Sequence variants of a minibinder against a DUF2524 family protein

The target was a DUF2524 family protein from Bacillales, with the sequence: MDKDHQGHKNFLEEQLQWCKEQDRILEEMNVKLHEMKRIAEYAREHELNSAEINELNGQLNELRREVHFLEKQLRSVVH

The starting design was a 76-residue minibinder, with the sequence: NKTPAEQVAFGFLNFFLPLAARTESPTERYDILRVALDVFELLPPDKDDPEYRRTQAALARGLAEAEREIAEEAAQ

Predicted complex (target, then binder):
């Protein structure tokens, strides 16, 4: 039985799966960053009252928390 | 004195720049910095504002570094 070949193959398969998961997390983060960009564009294109600005800030804070959660997932799978 | 729209834009930039700095993949870091640059370009130019100048310099440095790293990877 060739243990070195099986161990090497298992390691490479695990590294591929790790890369796929990293790519998924990074893509989801990028989607959320673009959502934040659209909110900034909206705020520039409109004259918003205080209530509207407070609502947008709430949306921004939720997106920030979501990106931080995704960043933690990224860090937790890096060794 | 910043308008509400400018305050929102700098709030994003203060989030995007540290996120990019923590991103190891130069391609992904470039993508983040491109989004950050798009938001920065919503701001009217204000060379007398230290925050504007610092942000502009950080974006320029970050994009140049990411581009160099991407080019180095492509040459390997």
């Amino acid at each position: 039985m060739d243990k070195d070949h099986q161990g090497h193959k298992n390691f490479l398969e695990e590294q591929l799966q790790w890369c796929k998961e990293q790519d998924r997390i990074l893509e989801e983060m990028n989607v959320k960053l673009h959502e934040m960009k659209r909110i900034a564009e909206y705020a520039r294109e409109h004259e918003l009252n205080s209530a509207e600005i407070n609502e947008l800030n709430g949306q921004l804070n939720e997106l920030r928390r979501e990106v931080h959660f995704l960043e933690k997932q990224l860090r937790s799978v890096v060794h | 004195n910043k308008t509400p729209a400018e305050q929102v834009a700098f709030g994003f930039l203060n989030f995007f720049l540290p996120l990019a700095a923590r991103t190891e993949s130069p391609t992904e870091r470039y993508d983040i910095l491109r989004v950050a640059l798009d938001v920065f370009e919503l701001l009217p130019p204000d060379k007398d504002d230290p925050e504007y100048r610092r942000t502009q310099a950080a974006l320029a440095r970050g994009l140049a570094e990411a581009e160099r790293e991407i080019a180095e990877e492509a040459a390997q």

All structures and changes in binding described here were computed, not measured.

The first variant, R22Y, was predicted to bind the target far worse than the starting design. Arg22, in the binder's first helix, had packed against target Glu71 and formed a salt bridge with it, despite the like charge of target Arg75 nearby. The tyrosine variant could not be placed reliably on the target. Loss of the charge pair was a plausible cause, and Arg22 was retained.

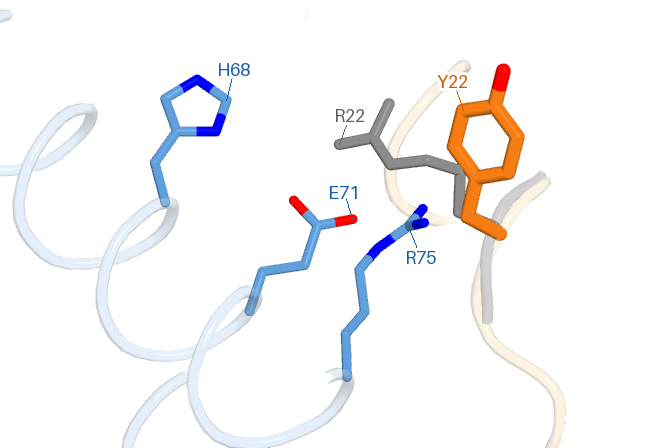
R22Y is laid onto the earlier design's pose, with the old side chain in gray, the new one in orange, and target His68, Glu71 and Arg75 in blue. In every panel, a dashed line is a polar contact in that particular model; some don't hold up in repeat predictions, and the text doesn't count them.

The sequence containing A5W/F15Y was modelled as binding more loosely than the starting design. In the first helix, binder Ala5 had rested on target Ala43, and binder Phe15 on target Met36, Arg64, Val67 and His68. No dependable binding mode emerged. Tryptophan may have been too bulky, or the tyrosine hydroxyl costly to bury, but the effects could not be separated and neither edit was kept.

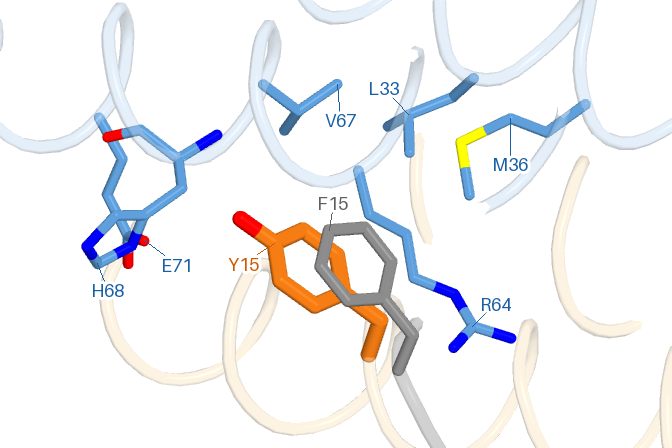
F15Y is shown with target Leu33, Met36, Arg64, Val67, His68 and Glu71.

The F16M/E28Q variant was expected to bind far more tightly than the starting design. Binder Phe16, in the first helix, had contacted target Leu33 and Met36, whereas methionine contacted only Leu33. In the second helix, Gln28 lay against target Leu26 as the glutamate had. A backbone hydrogen bond from binder Gly11 to target Arg64 was lost. These contacts did not explain the gain, although a flexible methionine might fit more easily, and a neutral amide might better suit a neighbouring leucine. Both edits were carried forward in the best design so far.

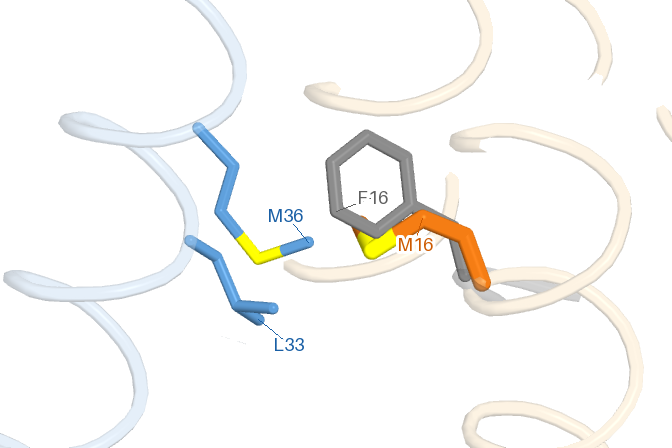
F16M is shown with target Leu33 and Met36.

Adding V39L made predicted binding far worse than that of the best design so far. Valine and leucine at this second-helix position both packed against target Lys37 and Ala40. Elsewhere, binder Met16 gained contact with target Met36, while binder Val8 lost target Ala43. The longer side chain may have shifted the helices against one another, though such modest changes hardly accounted for the size of the loss. Valine was retained.

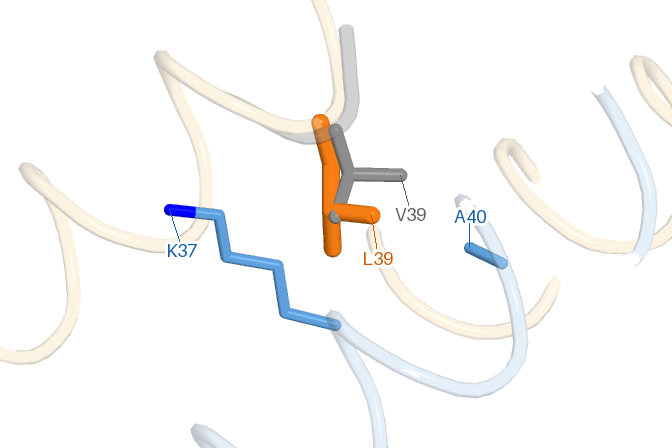
V39L is shown with target Lys37 and Ala40.

The sequence containing D38S was computed to bind more loosely than the best design so far. Asp38, in the binder's second helix, had lain against target Lys37 and formed a salt bridge with it, whereas the short, neutral serine scarcely reached it. Binder Arg22 gained packing against target Glu71, and binder Leu19 lost target Val67. The missing charge pair probably contributed to the decline, and aspartate was kept.

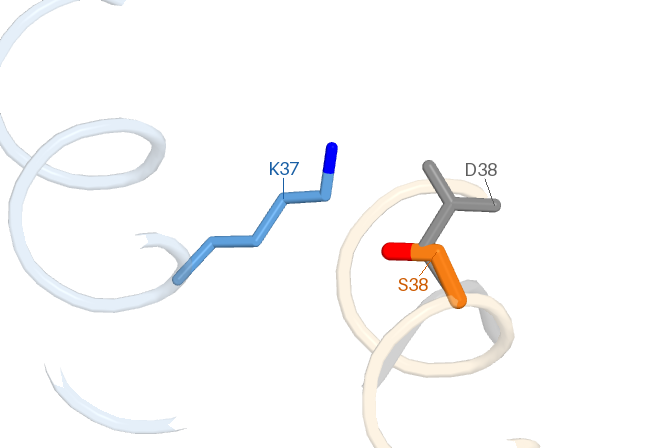
D38S is shown beside target Lys37.

Compared with the best design so far, the V35I variant was expected to bind more tightly. Isoleucine in the second helix contacted target His34 and Lys37, as valine had, and its extra carbon may have filled that space more completely. Binder Leu42 gained a backbone hydrogen bond to target Arg44 but lost target Ala40, while binder Ala5 and Leu19 lost target Arg44 and Val67, respectively. V35I was carried forward alongside F16M/E28Q.

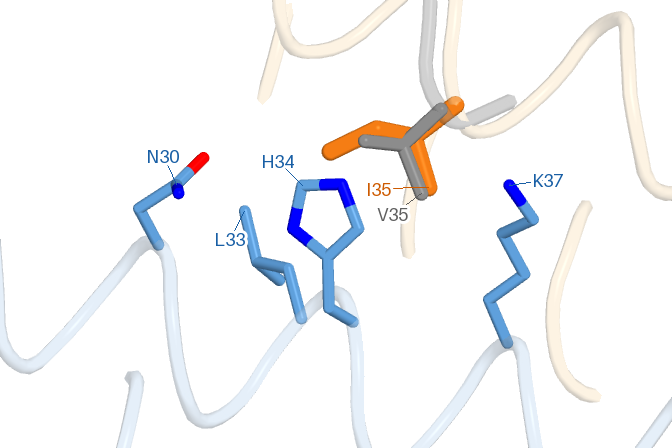
V35I is shown with target Asn30, Leu33, His34 and Lys37.

F15L was predicted to make this updated design bind far worse. The ring of binder Phe15 had spanned target Met36, Arg64, Val67 and His68, and with leucine in its place the arrangement of the complex became uncertain. A smaller aliphatic side chain probably could not cover the same broad patch, even though it remained hydrophobic. Phenylalanine was retained.

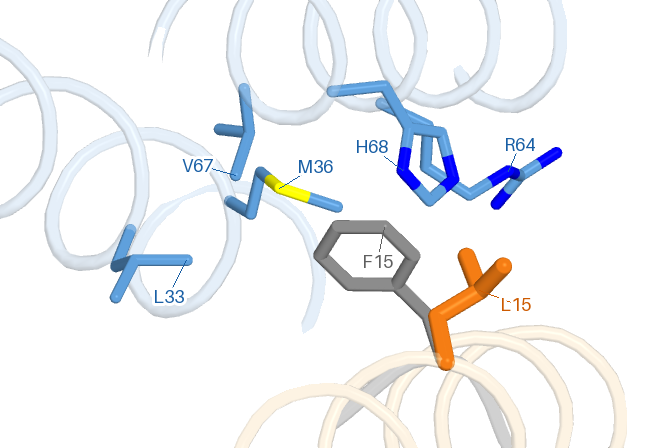
F15L is laid onto the earlier design's pose, with target Leu33, Met36, Arg64, Val67 and His68.

The sequence containing L19N was modelled as binding far more loosely than the best design so far. Leu19, in the binder's first helix, had packed against target Leu33, but the variant gave no trustworthy complex from which to read new contacts. Asparagine is close to leucine in size, and its polar amide was presumably a poor partner for this nonpolar surface. The edit was dropped.

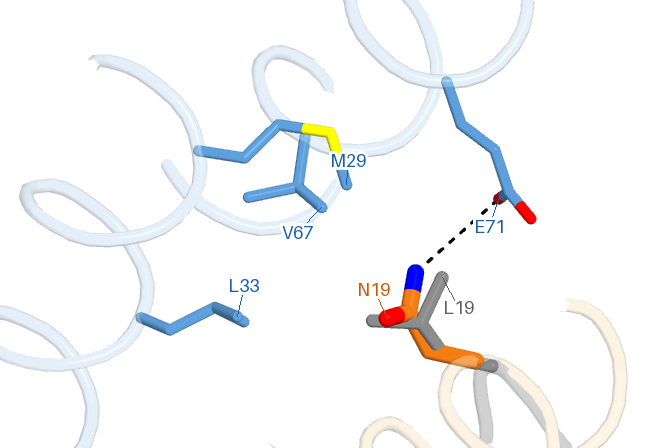
L19N is shown with target Met29, Leu33, Val67 and Glu71.

Weaker binding was expected of the R22Q/Q28F variant than of the best design so far. Binder Gln22 only grazed target Glu71 and Arg75, and the arginine's salt bridge to Glu71 was gone. Binder Phe28 kept the contact with target Leu26 and extended to Met29. Binder Leu19 and Leu42 regained target Val67 and Ala40, respectively, while binder Phe12 lost target Lys37 and binder Phe15 lost target His68. The added packing may have failed to repay the lost charge pair, but neither edit was tested alone, and neither was kept.

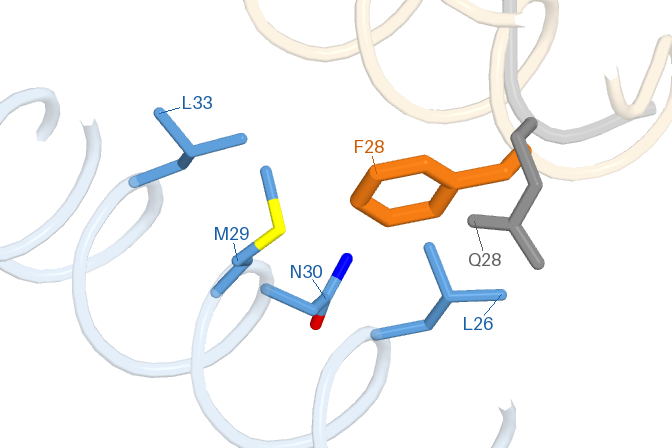
Q28F is shown with target Leu26, Met29, Asn30 and Leu33.

Together, L19A/L42R made computed binding far worse than that of the best design so far. Binder Ala19 no longer reached target Leu33 and only brushed Glu71. In the second helix, Arg42 exchanged leucine's packing against target Glu41 and Arg44 for salt bridges with target Glu41 and Glu45, keeping the backbone hydrogen bond to Arg44. Binder Gly11 regained its own bond to that arginine, binder Ile32 gained target Leu33, and target Ala40 met binder Phe12 instead of Val8. Loss of the leucine at position 19 would fit the L19N result, although a cost from Arg42 could not be excluded. Both leucines were retained.

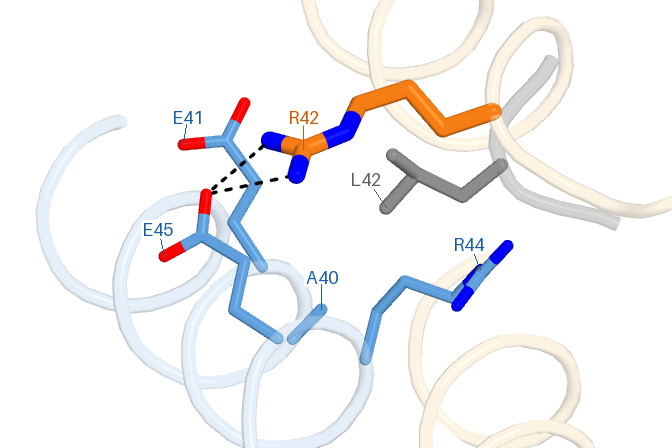
L42R is shown with target Ala40, Glu41, Arg44 and Glu45.

The sequence containing R22W was predicted to bind far more loosely than the best design so far. Tryptophan gave up the salt bridge and made only glancing contact with target Glu71 and Arg75, although binder Val8 gained target Ile53 and binder Leu19 gained target Val67. Taken with the tyrosine and glutamine variants, this suggested that neither bulk nor polarity could replace a positive charge able to reach Glu71. Arginine stayed.

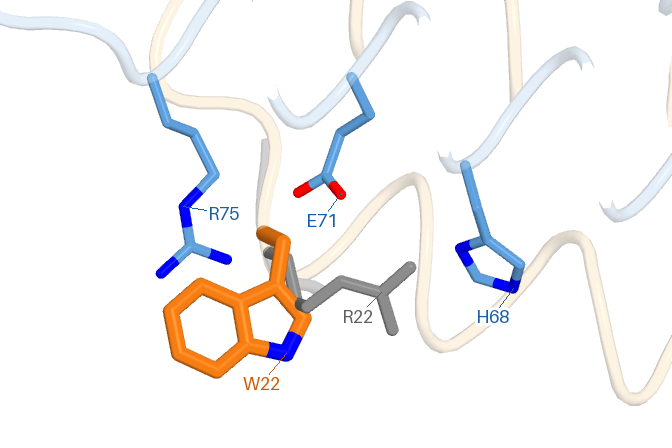
R22W is shown with target His68, Glu71 and Arg75.

The F12I variant was expected to bind more tightly than the best design so far. Phe12, in the binder's first helix, had contacted target Met36 and Lys37, whereas isoleucine settled against the nonpolar group of target Met36, Ala40 and Leu60. Binder Met16, Ile32 and Leu42 gained target Met36, Leu33 and Ala40, respectively, while binder Val39 lost Ala40. The compact, branched side chain may have let its neighbours sit closer to the target. F12I was carried forward.

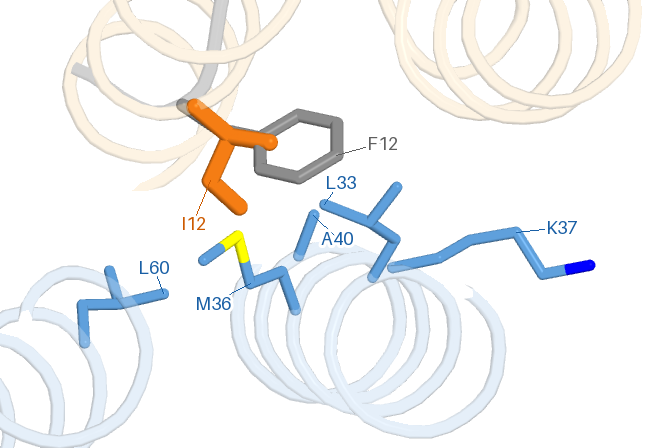
F12I is shown with target Leu33, Met36, Lys37, Ala40 and Leu60.

K2R/A74E made essentially no difference to the predicted binding of this updated design. Binder position 2 lay in a loop and position 74 in the third helix, and neither held a persistent contact with the target before or after editing. This probably explained the neutral result, and the edits were not adopted.

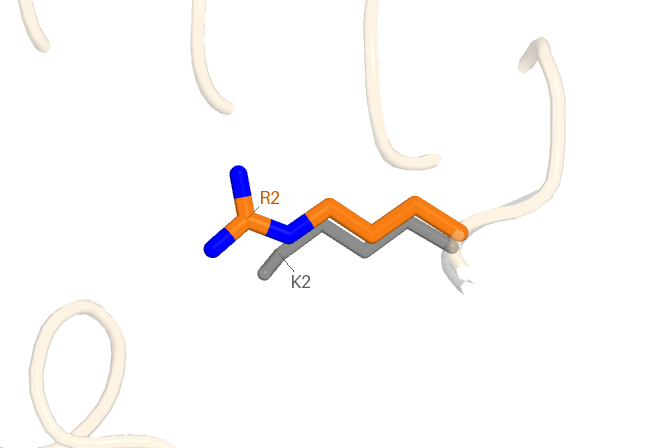
K2R is shown with no target residue close enough to be drawn.

The sequence containing I12K was computed to bind far more loosely than the best design so far. Binder Ile12 had nestled against target Met36, Ala40 and Leu60, and the lysine variant had no well-defined position on the target. Burying a charge among these nonpolar side chains would strip it of water without supplying a partner, which was the likely penalty. Isoleucine was retained.

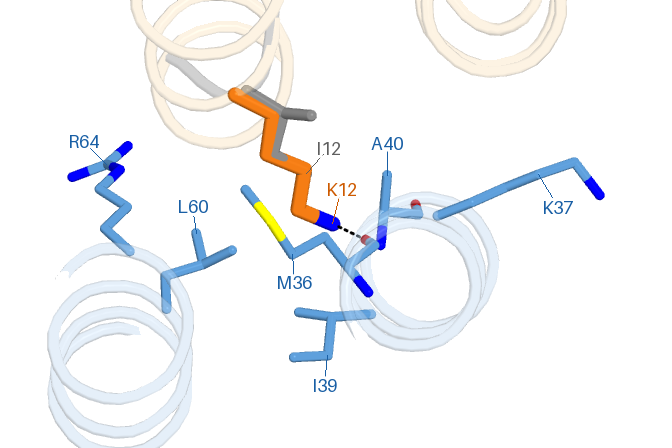
I12K is shown with target Met36, Lys37, Ile39, Ala40, Leu60 and Arg64.

The L42F variant was expected to bind about as tightly as the best design so far. Phenylalanine preserved the leucine's contacts with target Ala40, Glu41 and Arg44 and also reached target Lys37. Additional hydrophobic surface at this binder position appeared to offer little, and leucine was kept.

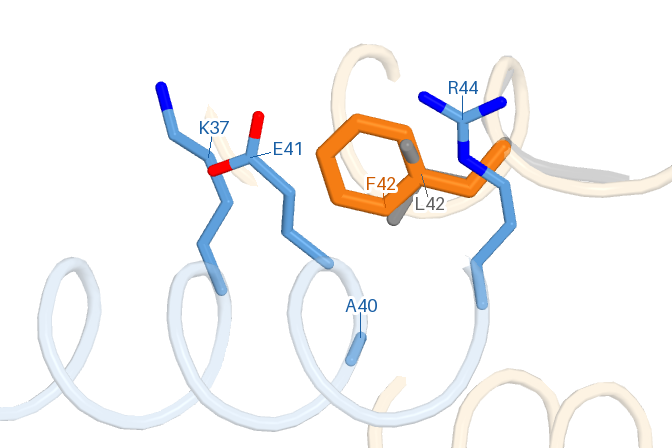
L42F is shown with target Lys37, Ala40, Glu41 and Arg44.

E41Q/L42G left modelled binding about level with the best design so far. Binder position 41, in the second helix, had no lasting target contact as either glutamate or glutamine. Binder Gly42 gave up leucine's packing against target Ala40, Glu41 and Arg44, retaining only a marginal approach to Arg44, and binder Val8 lost target Ala40. Unless the glutamine compensated, the side chain at position 42 seemed to contribute little despite lying at the interface. Neither edit was adopted.

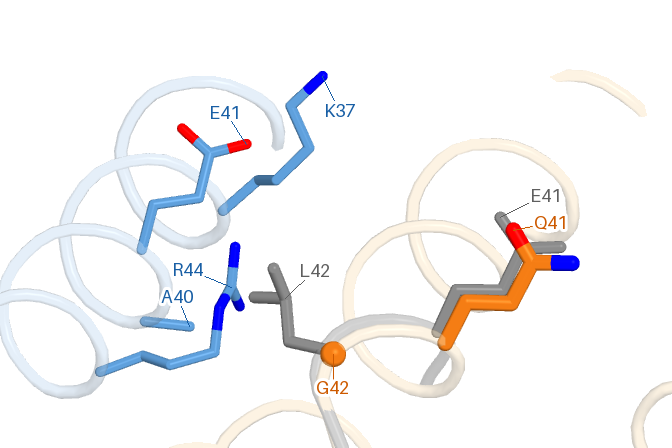
The binder edits E41Q/L42G are shown with target Lys37, Ala40, Glu41 and Arg44.

The sequence containing Q28H was predicted to bind with much the same tightness as the best design so far. Histidine maintained the packing against target Leu26 but lacked the hydrogen bond that binder Gln28 made to target Asn30 in that design. The bond therefore appeared dispensable, though glutamine was retained.

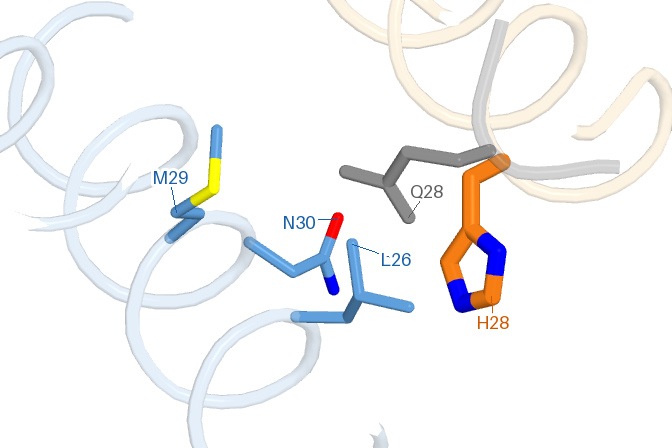
Q28H is shown with target Leu26, Met29 and Asn30.

The best design overall carried F12I/F16M/E28Q/V35I. Its interface was modelled with confidence, and it was predicted to bind far better than the starting design. Its sequence was: NKTPAEQVAFGILNFMLPLAARTESPTQRYDILRIALDVFELLPPDKDDPEYRRTQAALARGLAEAEREIAEEAAQ

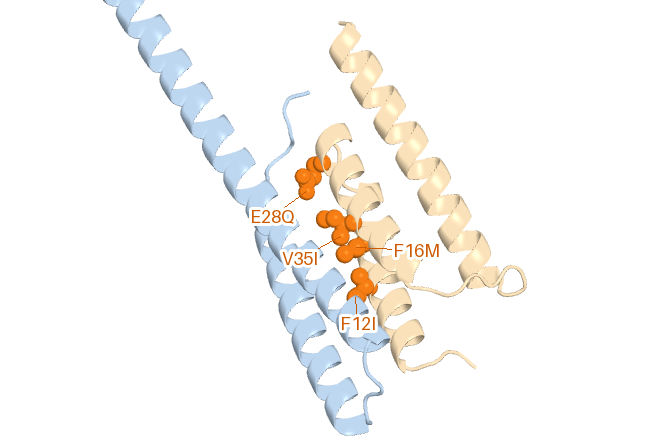
The whole final complex is shown with the target in pale blue, the binder in pale orange, and the side chains that differ from the start as orange spheres.

Taken together, the predictions favored a hydrophobic face on the binder's first two helices, supported by salt bridges. On the first helix, they preferred a branched isoleucine at position 12 against target Met36, Ala40 and Leu60, a phenylalanine ring at 15 across target Met36, Arg64, Val67 and His68, and leucine at 19 against target Met29, Leu33 and Val67. On the second, they preferred isoleucine at 35 against target Leu33, His34 and Lys37, and the smaller valine at 39. Binder Arg22 and Asp38 supplied the opposite charges for target Glu71 and Lys37. Methionine at 16 and neutral glutamine at 28 were favored as a pair, with histidine an acceptable alternative at 28. Binder Pro4, Ala5, Val8 and Ile32 completed the face but were never tested individually.

The predictions argued against removing either salt bridge, placing a charge at binder position 12 or a polar residue at 19, shrinking the ring at 15 to leucine, or enlarging Val39 to leucine. Edits at binder positions 2, 41 and 74, and phenylalanine or glycine at 42, made little difference in the variants tested. Predicted binding to this target appeared to depend more on the shape and charge of a few well-placed side chains than on added bulk.